Mutating a minibinder against a bacterial helix-turn-helix protein

The surface covered by the binder spanned several helices and their connecting loops on the target, a bacterial helix-turn-helix domain-containing protein. It mixed nonpolar patches and exposed backbone with histidine and arginine side chains. All structures and binding effects described here came from computation, and none was measured.

Target sequence: MPTDTLDRPGQRSATRCATPGLAAVVAYVQAHAGEPLTPHELARVGCMSVRTLHAAFQQALGETPMSHLRRVRLERVRAELLRGDPARVRVTDVATAWGFCHQSRFAQQYRDRFGELPSRTLRS

Starting sequence of the 91-residue binder: MSKKKSIEEKILETKKELEKLVKLFNSGEEEKVKNSKWYKKLVKKRDEMLKNPENYDENGKPYVTLDDFDDDSLLDYFGMFVRFELKKLLQ

Backbone model:
Amino acid sequence: MPTDTLDRPGQRSATRCATPGLAAVVAYVQAHAGEPLTPHELARVGCMSVRTLHAAFQQALGETPMSHLRRVRLERVRAELLRGDPARVRVTDVATAWGFCHQSRFAQQYRDRFGELPSRTLRS
Amino acid sequence: MSKKKSIEEKILETKKELEKLVKLFNSGEEEKVKNSKWYKKLVKKRDEMLKNPENYDENGKPYVTLDDFDDDSLLDYFGMFVRFELKKLLQ
């Protein structure tokens, strides 16, 4: 059930994390952007609290962990649209596969980042 | 009610429900998605988390960005979760 994925902030797990940290989280986002992710899961990956994760992302990248994830996902949507066959691919299908389930919000975010609507990219 | 349903029957019911939700997302039926039992449970869990004082510092500032848990973000997360779980069931 999806409700089990919204955990409280908690103490760092006693796992065998040699030197995780921000770089491990950034790499994890790149590798797992197509999966449902929460700030709590990312914090566990980095062997840090959610509070520390947030501070680390703000200091190093100037954005929240989830804002960074959304940016990576927008890049992935664009990559699929660029290689997609317009006769077989729907923008809505690609967007929802990457976690963009509000069509108007997605279209605005996409246009803000790439300077064109997703439908234009698909037909390019 | 009964544990008499086989594991296979429960998996098929879950797959069918996930397929329905994916179709609703793809057709833009956001209101119907939000009325599903699974989404309502997710909303309840989010609301409980946001009311828990352990998630706030001494000044009342949340440890997580509240925009990550607004209704739009929750719907986006749910859509990803539904598709991911369906993919696991399809092999």
């Amino acid at each position: 059930m999806p409700t089990d994925t919204l955990d409280r902030p908690g103490q760092r797990s006693a796992t065998r994390c040699a030197t995780p940290g921000l770089a491990a989280v950034v790499a994890y986002v790149q590798a797992h952007a197509g999966e449902p992710l929460t700030p709590h899961e990312l914090a566990r990956v980095g062997c840090m609290s959610v509070r520390t994760l947030h501070a680390a992302f703000q200091q190093a990248l100037g954005e929240t962990p989830m804002s960074h994830l959304r940016r990576v996902r927008l890049e992935r949507v664009r990559a699929e649209l660029l290689r997609g066959d317009p006769a077989r691919v729907r923008v809505t299908d690609v967007a929802t596969a990457w976690g963009f389930c509000h069509q108007s919000r997605f279209a605005q975010q996409y246009r803000d980042r790439f300077g064109e609507l997703p439908s234009r990219t698909l037909r390019s | 009610m009964s544990k008499k349903k086989s594991i296979e029957e429960k998996i098929l019911e879950t797959k069918k429900e996930l397929e329905k939700l994916v179709k609703l997302f793809n057709s833009g039926e956001e209101e119907k998605v939000k009325n599903s039992k699974w989404y309502k449970k997710l909303v309840k869990k989010r609301d409980e988390m946001l009311k828990n004082p352990e998630n706030y510092d001494e000044n009342g500032k949340p440890y997580v960005t509240l925009d990550d848990f607004d209704d739009d973000s929750l719907l986006d997360y749910f859509g990803m979760f539904v598709r991911f779980e369906l993919k696991k069931l399809l092999q």

The binder laid its fourth helix across the target's loops around P36 and G99, while the loop preceding that helix reached toward the target's V50, R51 and R70. Each round was compared with the reference, the best design up to that point.

Round 1 introduced F78L/R83A into the binder's fourth helix, and predicted affinity was lower. F78 had rested against the target's P2, and R83 against its T96 and A97. The leucine found no steady partner, the alanine met target G99 instead, and the binder shifted position. The smaller side chains probably gave less support, but their separate effects were unknown.

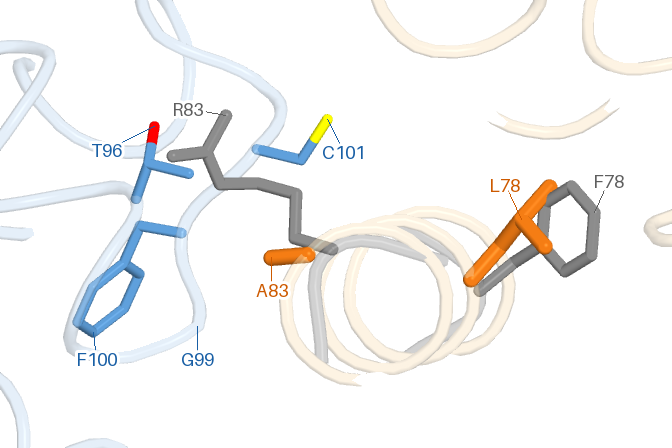
F78L/R83A near target T96 and G99, with the old binder laid onto the new pose, old side chains gray, new ones orange and target residues blue. In every panel, a dashed line is a polar contact in that particular model; the text follows the consensus of the predictions, so the two can differ.

In round 2, S73D left predicted affinity about the same. The serine, in the fourth helix, had only grazed the target's R70 and R105, whereas aspartate formed salt bridges with both. Charge pairing may repay little more than the cost of displacing water.

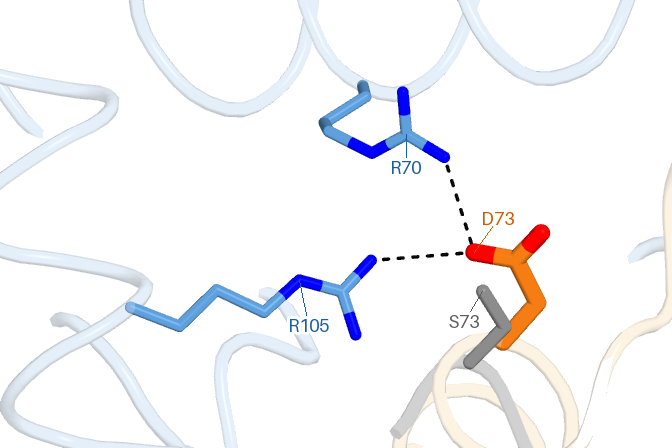
S73D with target R70 and R105.

Round 3 tested M49S in the third helix, with no appreciable change in predicted affinity. Methionine had brushed the target's H40, and serine made no lasting contact, so little seemed to depend on that encounter.

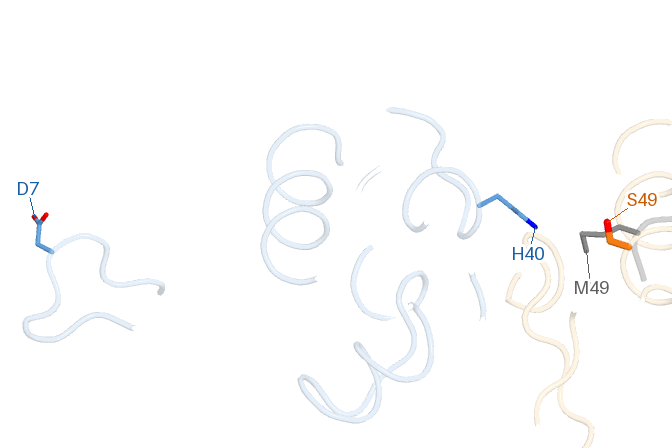
M49S with target D7 and H40.

The mutation in round 4, M80E, was predicted to destabilize the complex greatly. From the fourth helix, M80 had nestled among the target's G34, E35, P36, W98 and G99. The variant could not be placed reliably, leaving its contacts uncertain. A plausible explanation was that a site suited to a flexible, nonpolar side chain accommodated a negative charge poorly.

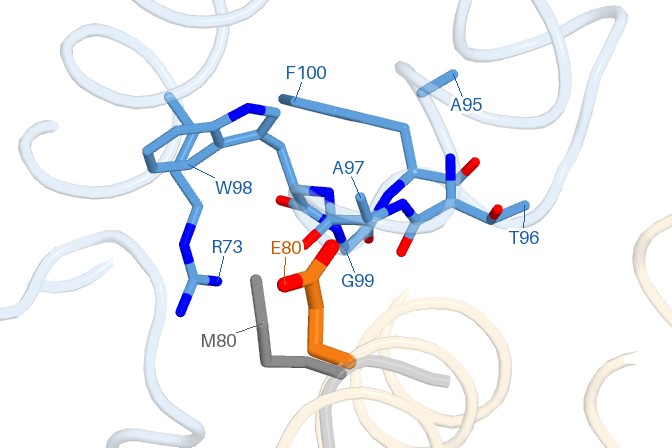
M80E laid onto the earlier pose, with target R73, W98, G99 and neighboring residues.

With D68H in round 5, predicted affinity held roughly steady. Histidine at this loop position still lay against the target's M66 but gave up the salt bridge to its R70, which therefore appeared dispensable.

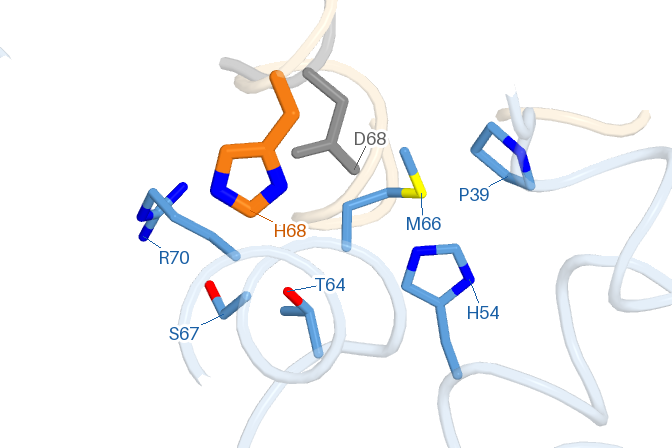
D68H with target M66, R70 and nearby residues.

Round 6 made F25V in the first helix and was essentially neutral for predicted affinity. Valine touched the target's C101 as phenylalanine had, suggesting that this contact needed no aromatic ring.

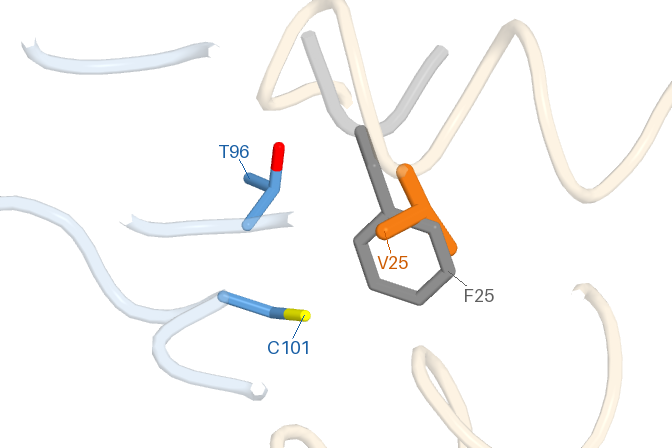
F25V with target T96 and C101.

Round 7 combined M80D/F81I in the fourth helix, and the pair was expected to hurt binding. D80 exchanged methionine's broad packing for a salt bridge with the target's R73. I81 lost phenylalanine's contacts with the target's M1, P2 and P36, and the binder moved. The result agreed with an acid being unsuitable at position 80, although F81I could also have contributed.

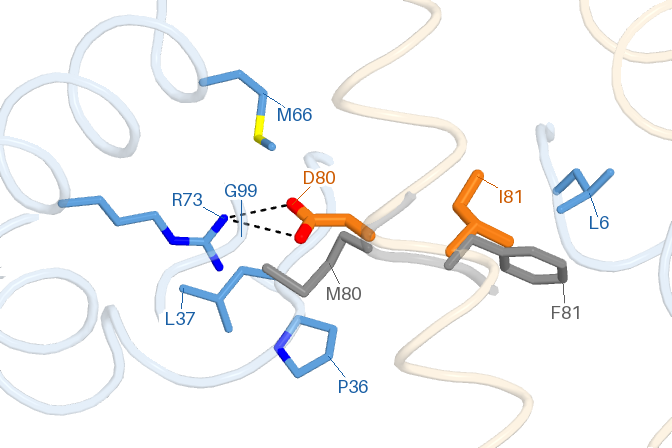
M80D/F81I near target P36, R73 and G99, with the old binder laid onto the new pose.

In round 8, D67E raised predicted affinity. Neither acid at this loop position made steady contact with the target, and the only change noted elsewhere was binder R83 no longer packing against target T96. The contacts did not explain the gain. The D67E variant became the reference.

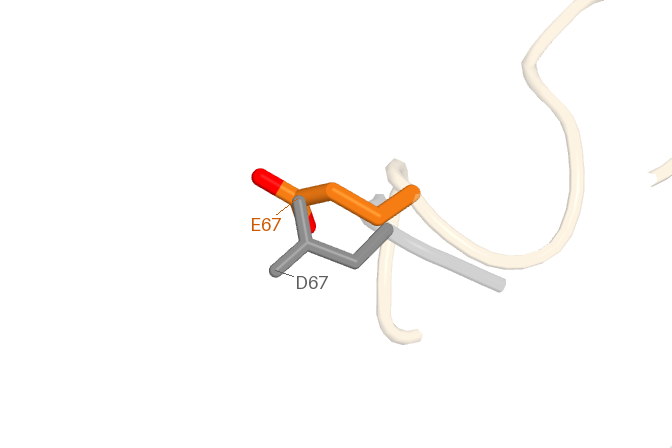
D67E, with no target residue close enough to be drawn.

Round 9 added E30L in the second helix, a mutation expected to enhance affinity. Glutamate had lightly touched the target's H102, and leucine lightly touched both C101 and H102. Meanwhile, binder R83 regained its packing against target T96 and formed a hydrogen bond to it. A nonpolar residue may have suited this edge better, perhaps by letting its neighbors settle. The reference now carried E30L/D67E.

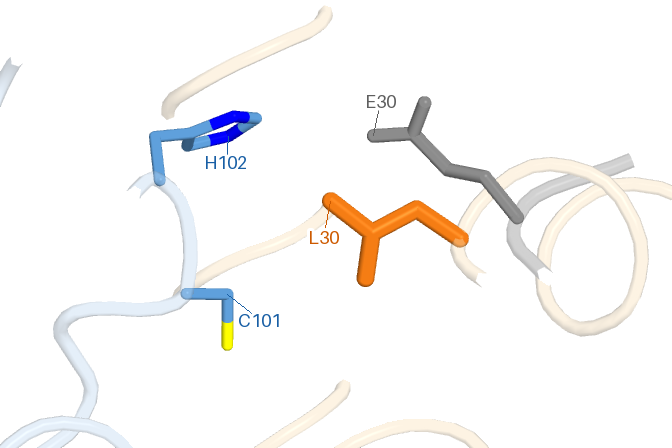
E30L with target C101 and H102.

For D76L/R83H in round 10, predicted affinity decreased sharply. D76, in the fourth helix, had lain against the target's G99 and hydrogen-bonded to the backbone of its C101. Leucine packed against target R70 and G99 but could not make that bond. H83 kept arginine's packing and its bond to the backbone of target T96, while losing a further bond to that residue. Both mutations removed polar interactions, and this round could not separate them.

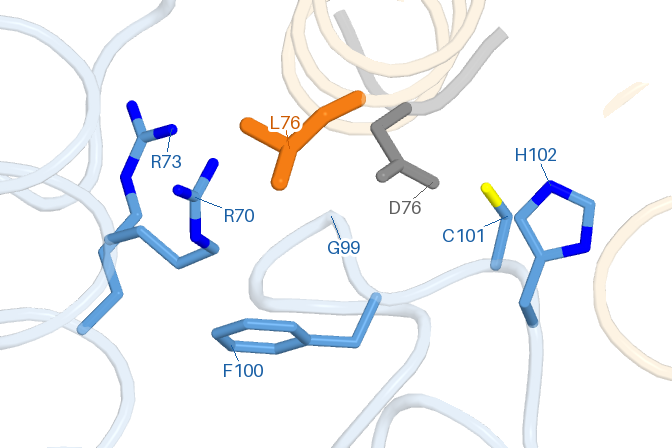
D76L with target R70, G99, C101 and neighboring residues.

Round 11 tried Y63I, which barely altered predicted affinity. Tyrosine at this loop position had leaned on the target's R51, and isoleucine reached V50 as well. Binder N55 also gained a hydrogen bond to target H40. These additions brought no clear benefit, and the reference stayed as it was.

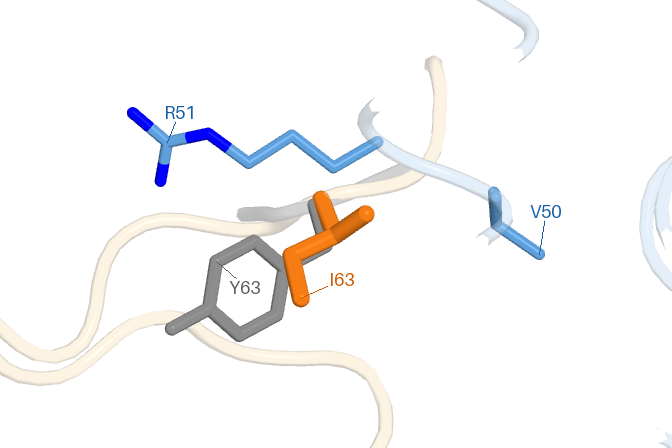
Y63I with target V50 and R51.

In round 12, F84I was expected to reduce affinity substantially. Both side chains reached from the fourth helix to the target's E35 and P36, so the contact partners did not account for the loss. Shape may have done so, since a flat aromatic ring can cover a proline in a way that branched isoleucine cannot.

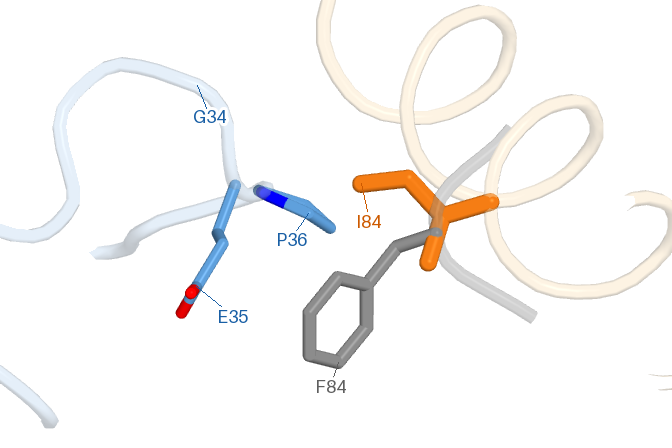
F84I with target G34, E35 and P36.

Round 13 made D76L alone, and predicted affinity was much lower. Leucine packed against the target's G99 and F100, but the hydrogen bond to the C101 backbone was gone. This mutation was thus sufficient for a large loss without R83H, possibly because it put a nonpolar group against backbone that needed a polar partner or water.

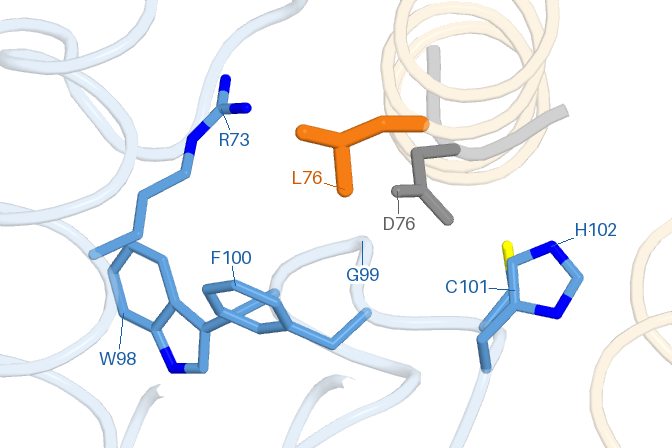
D76L with target G99, F100, C101 and neighboring residues.

E54L, in round 14, was predicted to destabilize the complex. This loop residue was marginal in both models, with glutamate skimming the target's P9 and leucine its R8. Elsewhere, hydrogen bonds from binder T65 to target H54 and from binder R83 to target T96 disappeared. The effect may have been indirect, as the local contacts explained little.

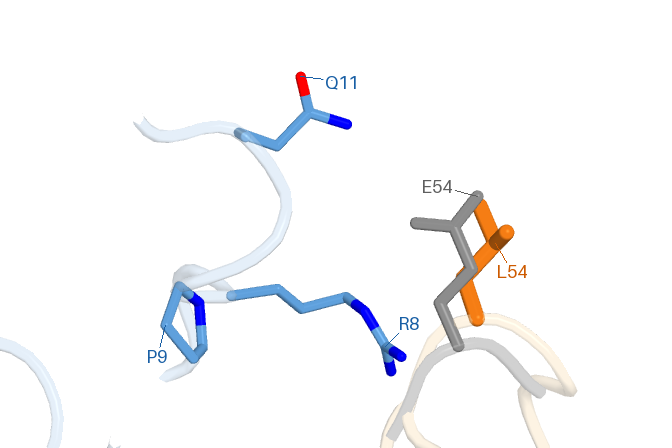
E54L with target R8, P9 and Q11.

Round 15 substituted D76Q, and predicted affinity was nearly unchanged. Glutamine made only faint contact with the target's G99 and C101, without aspartate's backbone hydrogen bond. Neither that bond nor the negative charge therefore seemed essential. Taken with D76L, this suggested that the position chiefly needed a polar side chain.

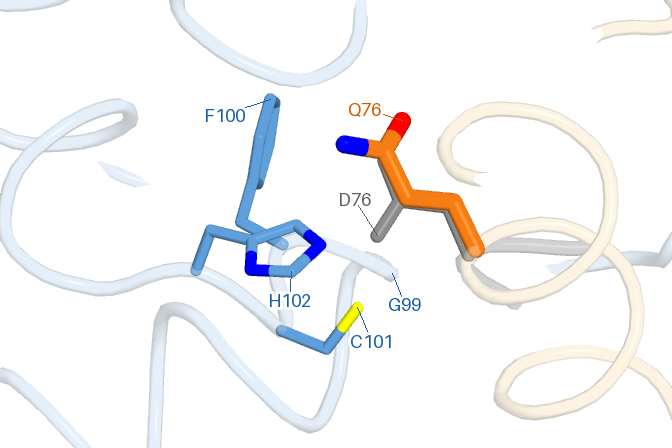
D76Q with target G99, F100, C101 and H102.

Round 16 paired Y63I/D72T, and predicted affinity increased. I63 again extended from the target's R51 to V50, and binder N55 again bonded to target H40. In the fourth helix, D72 had touched target H102 and formed a salt bridge with R105, whereas threonine packed against both. Because Y63I alone had been neutral on the same reference, the gain pointed to D72T, either by itself or in partnership with I63. A small, uncharged side chain may have been easier to bury there. Both mutations entered the reference.

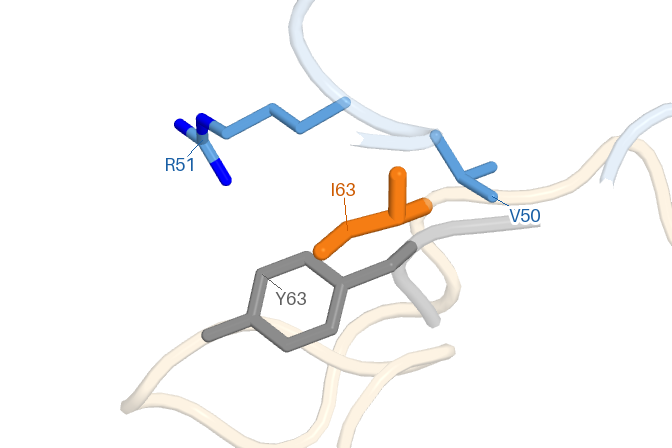
Y63I with target V50 and R51.

In round 17, V64H lowered predicted affinity. Valine in this loop had lightly touched the target's H40, V50 and H54, while histidine grazed only H54. Binder M49 and N55 also lost their contacts with target H40, and binder I63 lost target V50. The larger, more polar ring probably disturbed the seating of the loop.

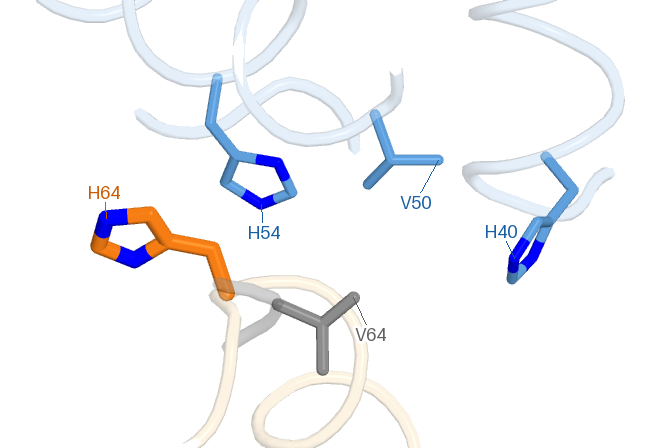
V64H with target H40, V50 and H54.

The best design overall was that of round 16, carrying E30L/Y63I/D67E/D72T. Its predicted affinity was much higher than that of the starting binder, and its interface was modelled with confidence.

Final sequence: MSKKKSIEEKILETKKELEKLVKLFNSGELEKVKNSKWYKKLVKKRDEMLKNPENYDENGKPIVTLEDFDDTSLLDYFGMFVRFELKKLLQ

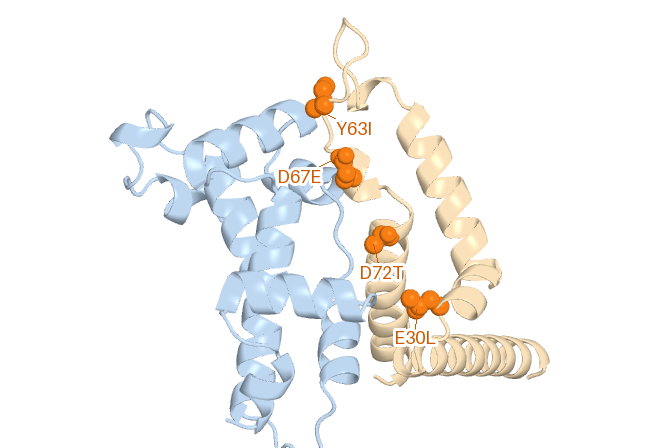
The final complex, with the target pale blue, the binder pale orange and side chains that differ from the start as orange spheres.

For this target, the predictions favored an interface carried by the binder's fourth helix, with nonpolar M80 between the target's P36 and W98, aromatic F84 over its P36, and polar aspartate or glutamine at binder position 76 beside its G99 and C101. Binder Y77 and F81 added packing on target P36, and binder R83 held target T96, although none was tested alone. Around this core, the models preferred leucine at binder position 30, glutamate at 67, and threonine at 72 together with isoleucine at 63, while retaining E54 and the compact V64.

The predictions argued against an acid at binder position 80, isoleucine at 84, leucine at 76 or 54, and histidine at 64. Salt bridges to the target's R70 and R105 offered little expected benefit, and the models appeared to favor matching shape and polarity along the target's loops over adding charge pairs.